Designing an antibody Fv against endoribonuclease YbeY

The target is YbeY, an RNA-cleaving enzyme, from a bacterium of the Parcubacteria group. Its sequence is: MKGTILHTPKNISFAKRIVKCLPQAIAKRLPAEISVVSVSTAESRALNRRYRKKNTATNVLSFRYSKEYGEILVCPAVIRAEAKAQGHSFEYQMTWMIVHGMLHLSGVHHEQSALAEKKFSRVEQEILEQFRNGPPRHHHRR

The starting antibody has a heavy and a light variable domain, each numbered sequentially: VH: EVQLVQSGAEVKKPGASVKVSCKASGYTFTSYLMHWVRQAPGQGLEWMGRISIYSGRTNYAQKFQGRVTMTRDTSISTAYMELSRLRSDDTAVYYCARDPLFYWGQGTLVTVSS VL: QSVLTQPPSVSEAPRQRVTISCSGSSSNFGNSLVHWYQQLPGKAPKLLIYYDPLRAAGVSDRFSGSKSGTSASLAISGLQSEDEADYYCAAPDSDKPHMVFGGGTKLTVL

Folding the sequences together gives this model.
């Protein structure tokens, strides 16, 4: 079974194992390959202004090009500031933003209703919980 | 600084194979994809294929399927493109380019003539 | 297969403004971010614009990129003779995991 390949810069390589934490319903809808791209605050602001009509930097933007390829653009400066404000490690916050981008790339929408938003957040939380705990490292998968 | 340094120009006869190398520096080689793009004299850019450096997974343009092989050696941060059964219309400059396509190698001229 | 169409050539006088178009044939082109490359004679392509409006490091603000629907544009203001080059747009394909290049536009500064 082929899984999604997640390409990351070196300083975000800790997030690669998140693909193993995805529910199958999400994983099967992801593009076959996803690149995580770091952008500056100026770049994030320019893109957010272009696509969201907001003249401010944002933590994450995602773009699905095809069933084979998508990109998740992260702004580490914004994510670091938000991590500090929320009492999270940078690694946890970055992983959360990548999960958020992956859910969008899988076609999960949350703005249609309060119920859709609640489901989106629940799926996010389940994935992050699996990532934080990790699969058991058994002697043979004990 | 990101650099992609390609092997030198080659002259080949029809029916032969060529293997072009692309040595990467200034970044984590395994964190990116590598594309190969060629340009025949006086012509535009033609995408040949790509390789995921981490996994080794490849995707080739249909035109080159069966004649092109893209590989890498992560121990020396080098990508390779091999094109077999060369013909005169394979004469071109061959480029490696890192995905996102922000950085290009200097190009390698391959001339196919009898 | 996606196809990116560029005019084969454009020309304009020094210090004027020129726009080079890049039109996609697929509705999914509207969701693709476009890159622009400059190729000087005998040189490898050089990144000018990426992800639609972003300017590469060291590129003059005379170069700007935009995209609307299935059409992207590279604008060059204050044209100089050193801007004479071939210009290519590129975007991810809508069907397969590969890049699509436009046919290229030769810019002449008269």

The site spans the target's strands and loops, including I5, H7, E33, F63, Y65, Y69 and E71, and a helical stretch bearing E43, L47, R50 and Y51. All structures and binding outcomes here are computed, and only experiments could confirm them. Each design is made from the current lead and replaces it only if predicted to bind better.

1. What happens with heavy S31R and light D52S together? The design is a far poorer predicted binder. In the current lead, heavy S31 hydrogen-bonds to the backbone of target T8, and light D52 to target Y51. The variant has no reliable placement. Long arginine and short serine may each miss the old bond, but their effects cannot be separated.

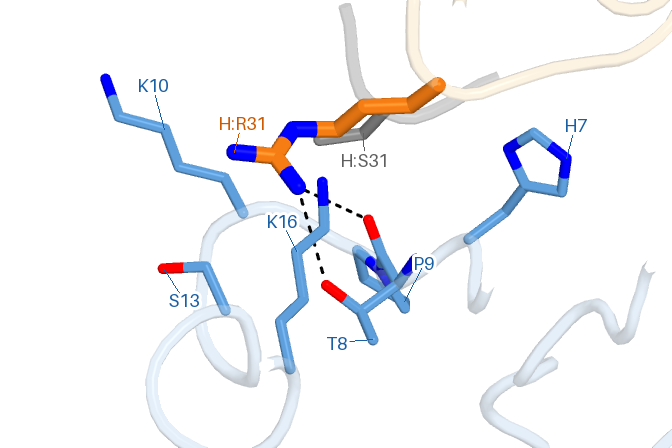
Heavy S31R is shown with the old side chain in gray, the new one in orange, and target residues including H7, T8 and K10 in blue. Only one of the repeated predictions is pictured each time, with dashes for its possible hydrogen bonds; only those that persist from model to model count as bonds in the text.

2. How does light L33V fare? Predicted binding is about the same. Leucine rests against target Y51, F63 and Y65, while the shorter valine keeps only F63 and Y65. Light Y51 gains contact with target L47 and F63, which may offset the loss.

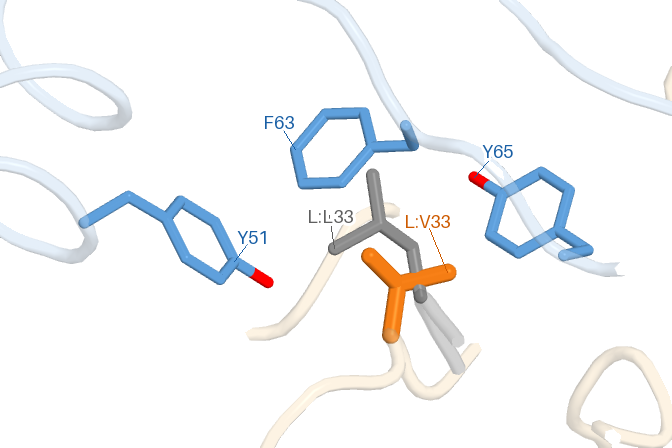
Light L33V is shown with target Y51, F63 and Y65.

3. What comes of pairing heavy S52T with light Y51M? The result is a poorer predicted binder. Heavy S52 only grazes target I5, H7 and E33, whereas light Y51 lies against target V37, E71 and L73 and hydrogen-bonds to E71. Methionine lacks both ring and hydroxyl, a plausible cost, but the new arrangement is uncertain and either swap could be responsible.

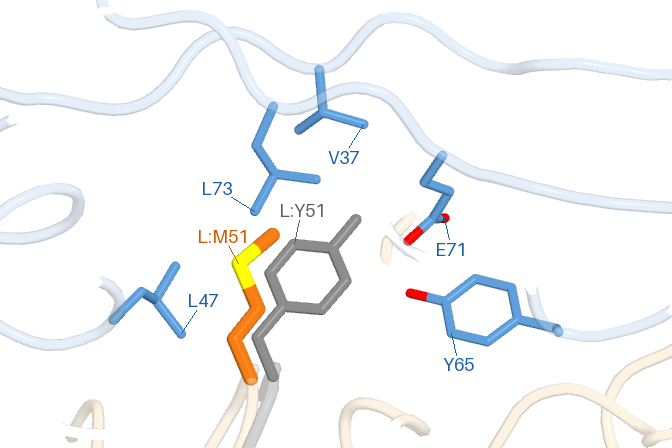
Light Y51M appears with target V37, L47, Y65, E71 and L73.

4. Does light D95I make a difference? It leaves predicted binding essentially unchanged. The aspartate has no consistent partner, and isoleucine merely brushes target S66 and E68. A hydrophobic group here probably buries too little surface to matter.

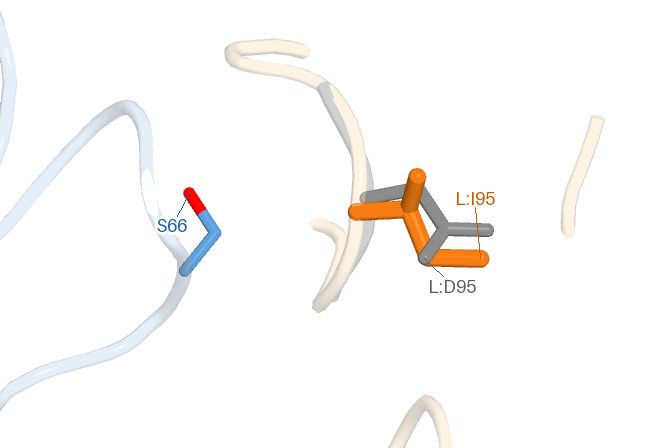
Light D95I is drawn with target S66.

5. What do light K96R and P97A do together? They make a poorer predicted binder. Arginine skims target S66 as lysine does, and alanine keeps proline's contact with target E68, so the contacts do not explain the decline. Losing proline's rigidity in CDR-L3 is one untested possibility.

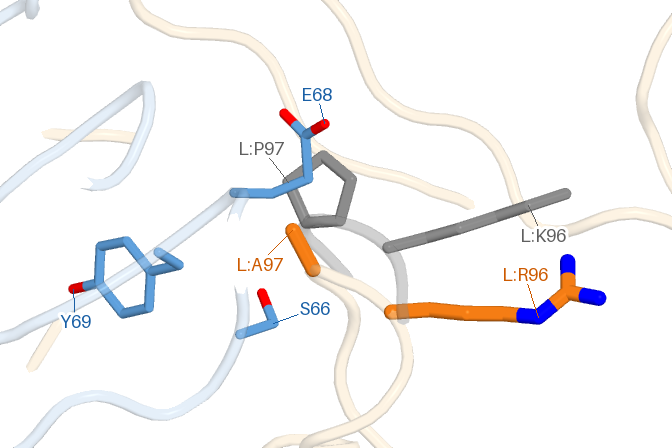
Light K96R and P97A appear with target S66, E68 and Y69.

6. What follows from the framework swap light Y50L? A far poorer predicted binder results. The tyrosine hydrogen-bonds to target E43, and with leucine the antibody has no dependable position on the target. Leucine cannot donate that bond, which suggests that the tyrosine's reach and hydroxyl matter.

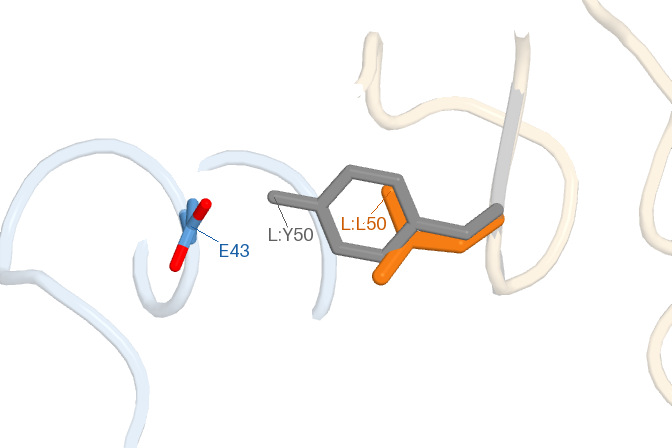
Light Y50L is shown with target E43.

7. How does a design with light L54Y and D93N compare? It is a much poorer predicted binder. Light L54 sits against target E43 and L47, while light D93 hardly reaches target Y65 and S66. The new contacts cannot be assigned. Tyrosine may crowd the helix, although the lost charge could also contribute.

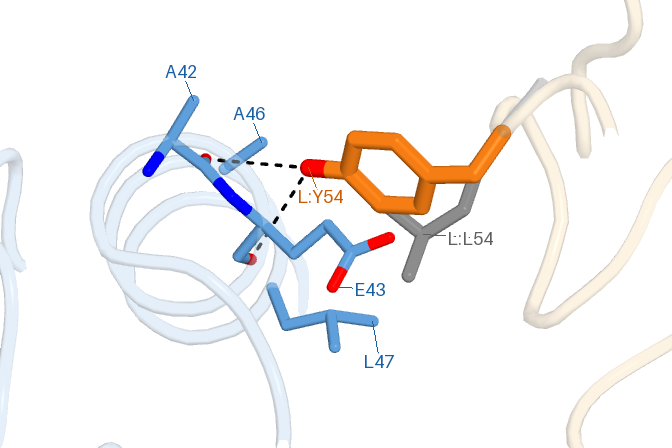
Light L54Y appears with target A42, E43, A46 and L47.

8. What about light L33Y with light P92A? This pair gives a far poorer predicted binder. Both original residues touch target Y65, and the leucine also meets target Y51 and F63. No trustworthy complex emerges for the variant. Enlarging one side chain while trimming the other may spoil the fit against this aromatic patch.

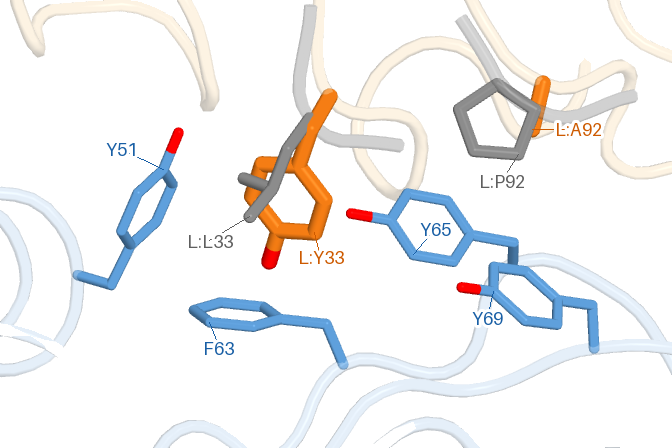
Light L33Y and P92A are drawn with target Y51, F63, Y65 and Y69.

9. Where does light L33M leave the design? It is a poorer predicted binder. Leucine's fit against target Y51, F63 and Y65 gives way to an uncertain placement. Since valine is tolerated, the patch seems to prefer a compact, branched side chain to a longer, flexible one.

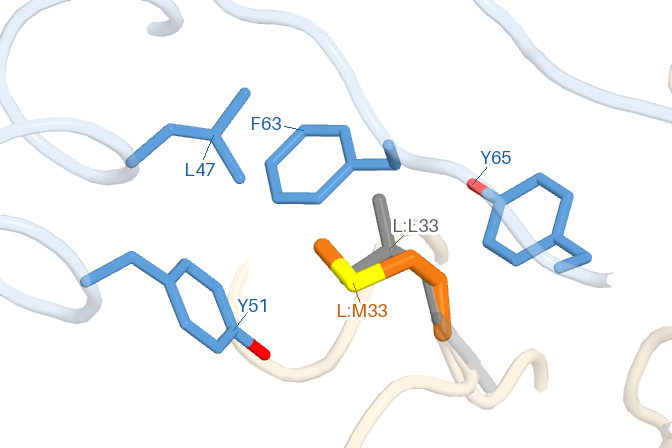
Light L33M is shown with target L47, Y51, F63 and Y65.

10. What is the effect of heavy D99N with light D95Q? The design is a far better predicted binder and becomes the current lead. Heavy D99 hydrogen-bonds to target Y69 but holds its negative charge near target E71. Neutral asparagine keeps that bond and adds another to target S35. Light Q95 grazes target S66 and E68, where aspartate has no lasting contact. Elsewhere, heavy R57 gains a salt bridge to target E33, and light Y50 and P53 settle against target E43 and R50, respectively. Relief of charge repulsion is a likely explanation, though the gain belongs to the pair.

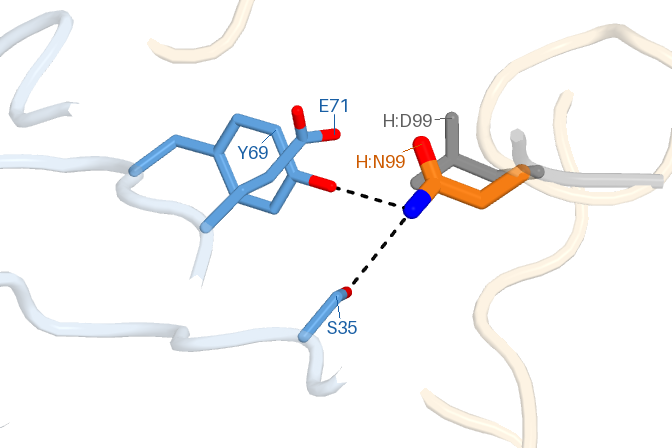
Heavy D99N appears with target S35, Y69 and E71.

11. How does heavy T28N turn out? The swap yields a poorer predicted binder. Threonine and asparagine both lie against target K10, so the local contacts offer no clear reason. Light P53 loses contact with target R50, but that distant change may not be the cause.

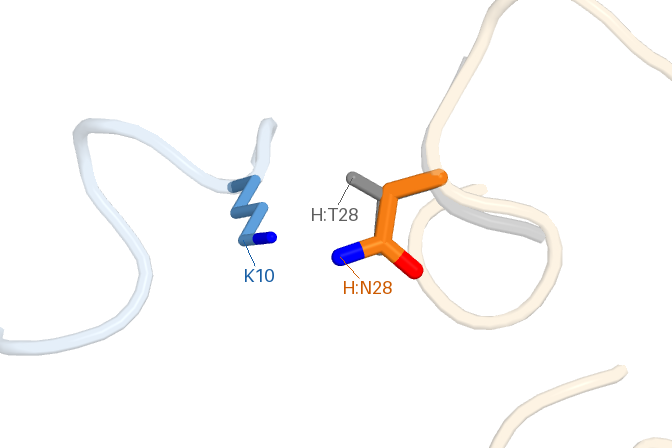
Heavy T28N is drawn with target K10.

12. What happens when heavy L33M accompanies light M99W? Together they give a better predicted binder, and both are kept. Heavy M33 retains leucine's contacts with target H7 and Y69 and also reaches E33. Light W99 brushes target Y69, whereas the old methionine has no regular partner. Light D52 gains a salt bridge to target R50, and light P92 meets target Y69. Meanwhile, heavy T28, heavy S55 and light P53 lose their packing against target K10, I5 and R50, respectively. A snugger fit around target Y69 may outweigh those losses, but neither swap is tested alone.

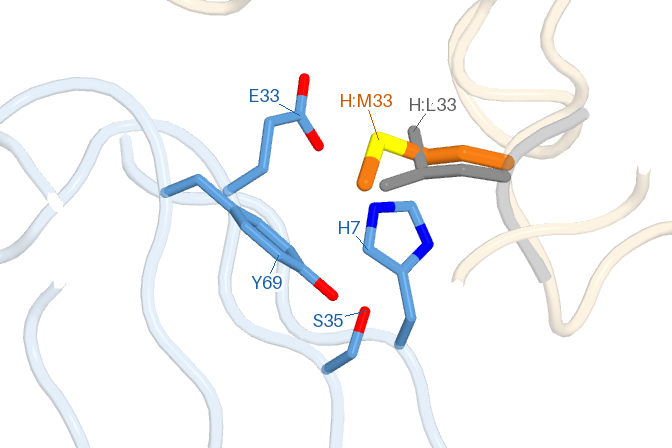
Heavy L33M is shown with target H7, E33, S35 and Y69.

13. What does light Y51D do? It makes the design a far poorer predicted binder. In the current lead, this tyrosine hydrogen-bonds to target E71 and leans on E71 and L73. The variant cannot be placed reliably, but aspartate would presumably lose the ring's packing and bring a negative charge toward that glutamate.

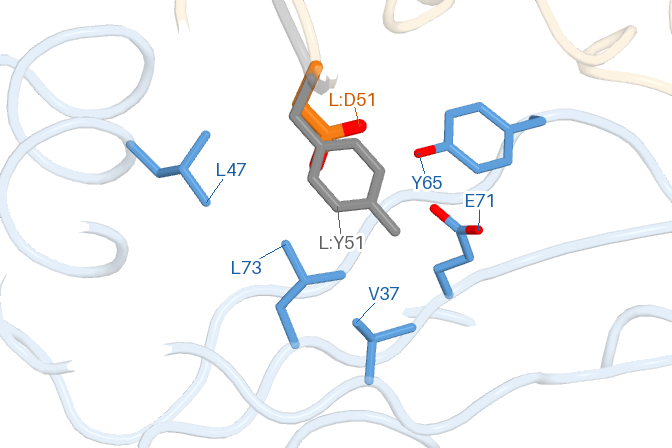
Light Y51D, laid onto the earlier design's pose, appears with target V37, L47, Y65, E71 and L73.

14. How does heavy S55A compare? This design is a better predicted binder and takes over as the current lead. Serine only skims target I5, while alanine packs against it, and nearby heavy S52 gains a hydrogen bond to target E33. Removing the hydroxyl probably suits the nonpolar isoleucine.

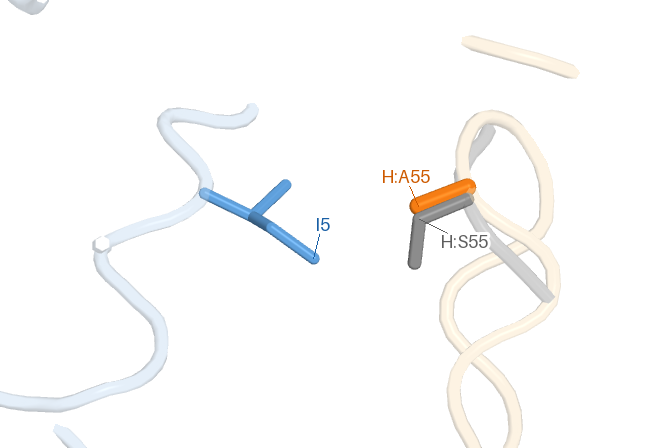
Heavy S55A is drawn with target I5.

15. What results from light L54Y with light P97Y? The combination is a much poorer predicted binder. Light L54 contacts target E43 and L47, and light P97 contacts target E68; where the tyrosines would sit is uncertain. Both designs containing L54Y fall sharply, consistent with crowding at the helix, but each also carries another swap.

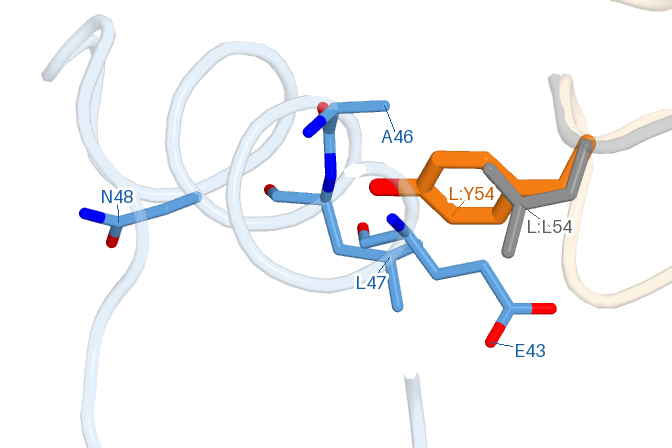
Light L54Y, laid onto the earlier design's pose, appears with target E43, A46, L47 and N48.

The best overall is design 14, a far better predicted binder than the start, with a confidently modelled interface. It carries heavy L33M, S55A and D99N, and light D95Q and M99W: VH: EVQLVQSGAEVKKPGASVKVSCKASGYTFTSYMMHWVRQAPGQGLEWMGRISIYAGRTNYAQKFQGRVTMTRDTSISTAYMELSRLRSDDTAVYYCARNPLFYWGQGTLVTVSS VL: QSVLTQPPSVSEAPRQRVTISCSGSSSNFGNSLVHWYQQLPGKAPKLLIYYDPLRAAGVSDRFSGSKSGTSASLAISGLQSEDEADYYCAAPDSQKPHWVFGGGTKLTVL

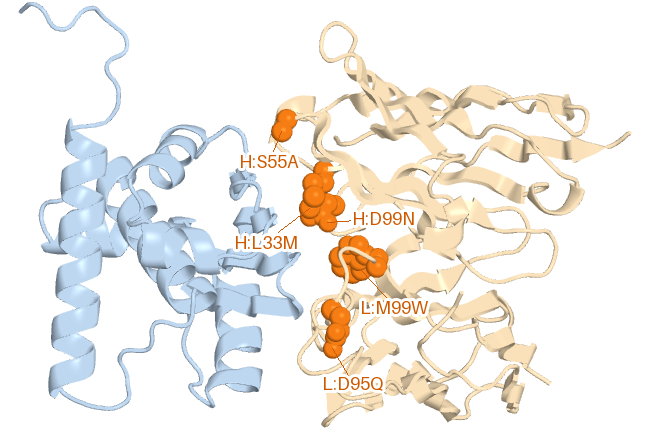
The final complex shows the target in pale blue, the binder in pale orange, and the side chains that differ from the start as orange spheres.

On the heavy chain, the predictions favor small, nonpolar A55 against target I5. They also favor designs with neutral, polar N99 bonding to target S35 and Y69, and flexible, hydrophobic M33 across target H7, E33 and Y69, although these arrive alongside light Q95 and W99, respectively. Heavy S52 and R57 supply a hydrogen bond and a salt bridge to target E33, and heavy S31 bonds to the backbone of target T8.

On the light chain, the predictions favor tyrosines at 50 and 51 as hydrogen-bond donors to target E43 and E71, and leucine or valine at 33 against the aromatic patch. Light D52 as a hydrogen-bond acceptor, and L54, P92 and P97 as compact packing residues, seem worth keeping, though the evidence comes from paired swaps. The predictions argue against acidic side chains near target E71, replacing either of those tyrosines, and longer or bulkier residues at light 33 and possibly light 54.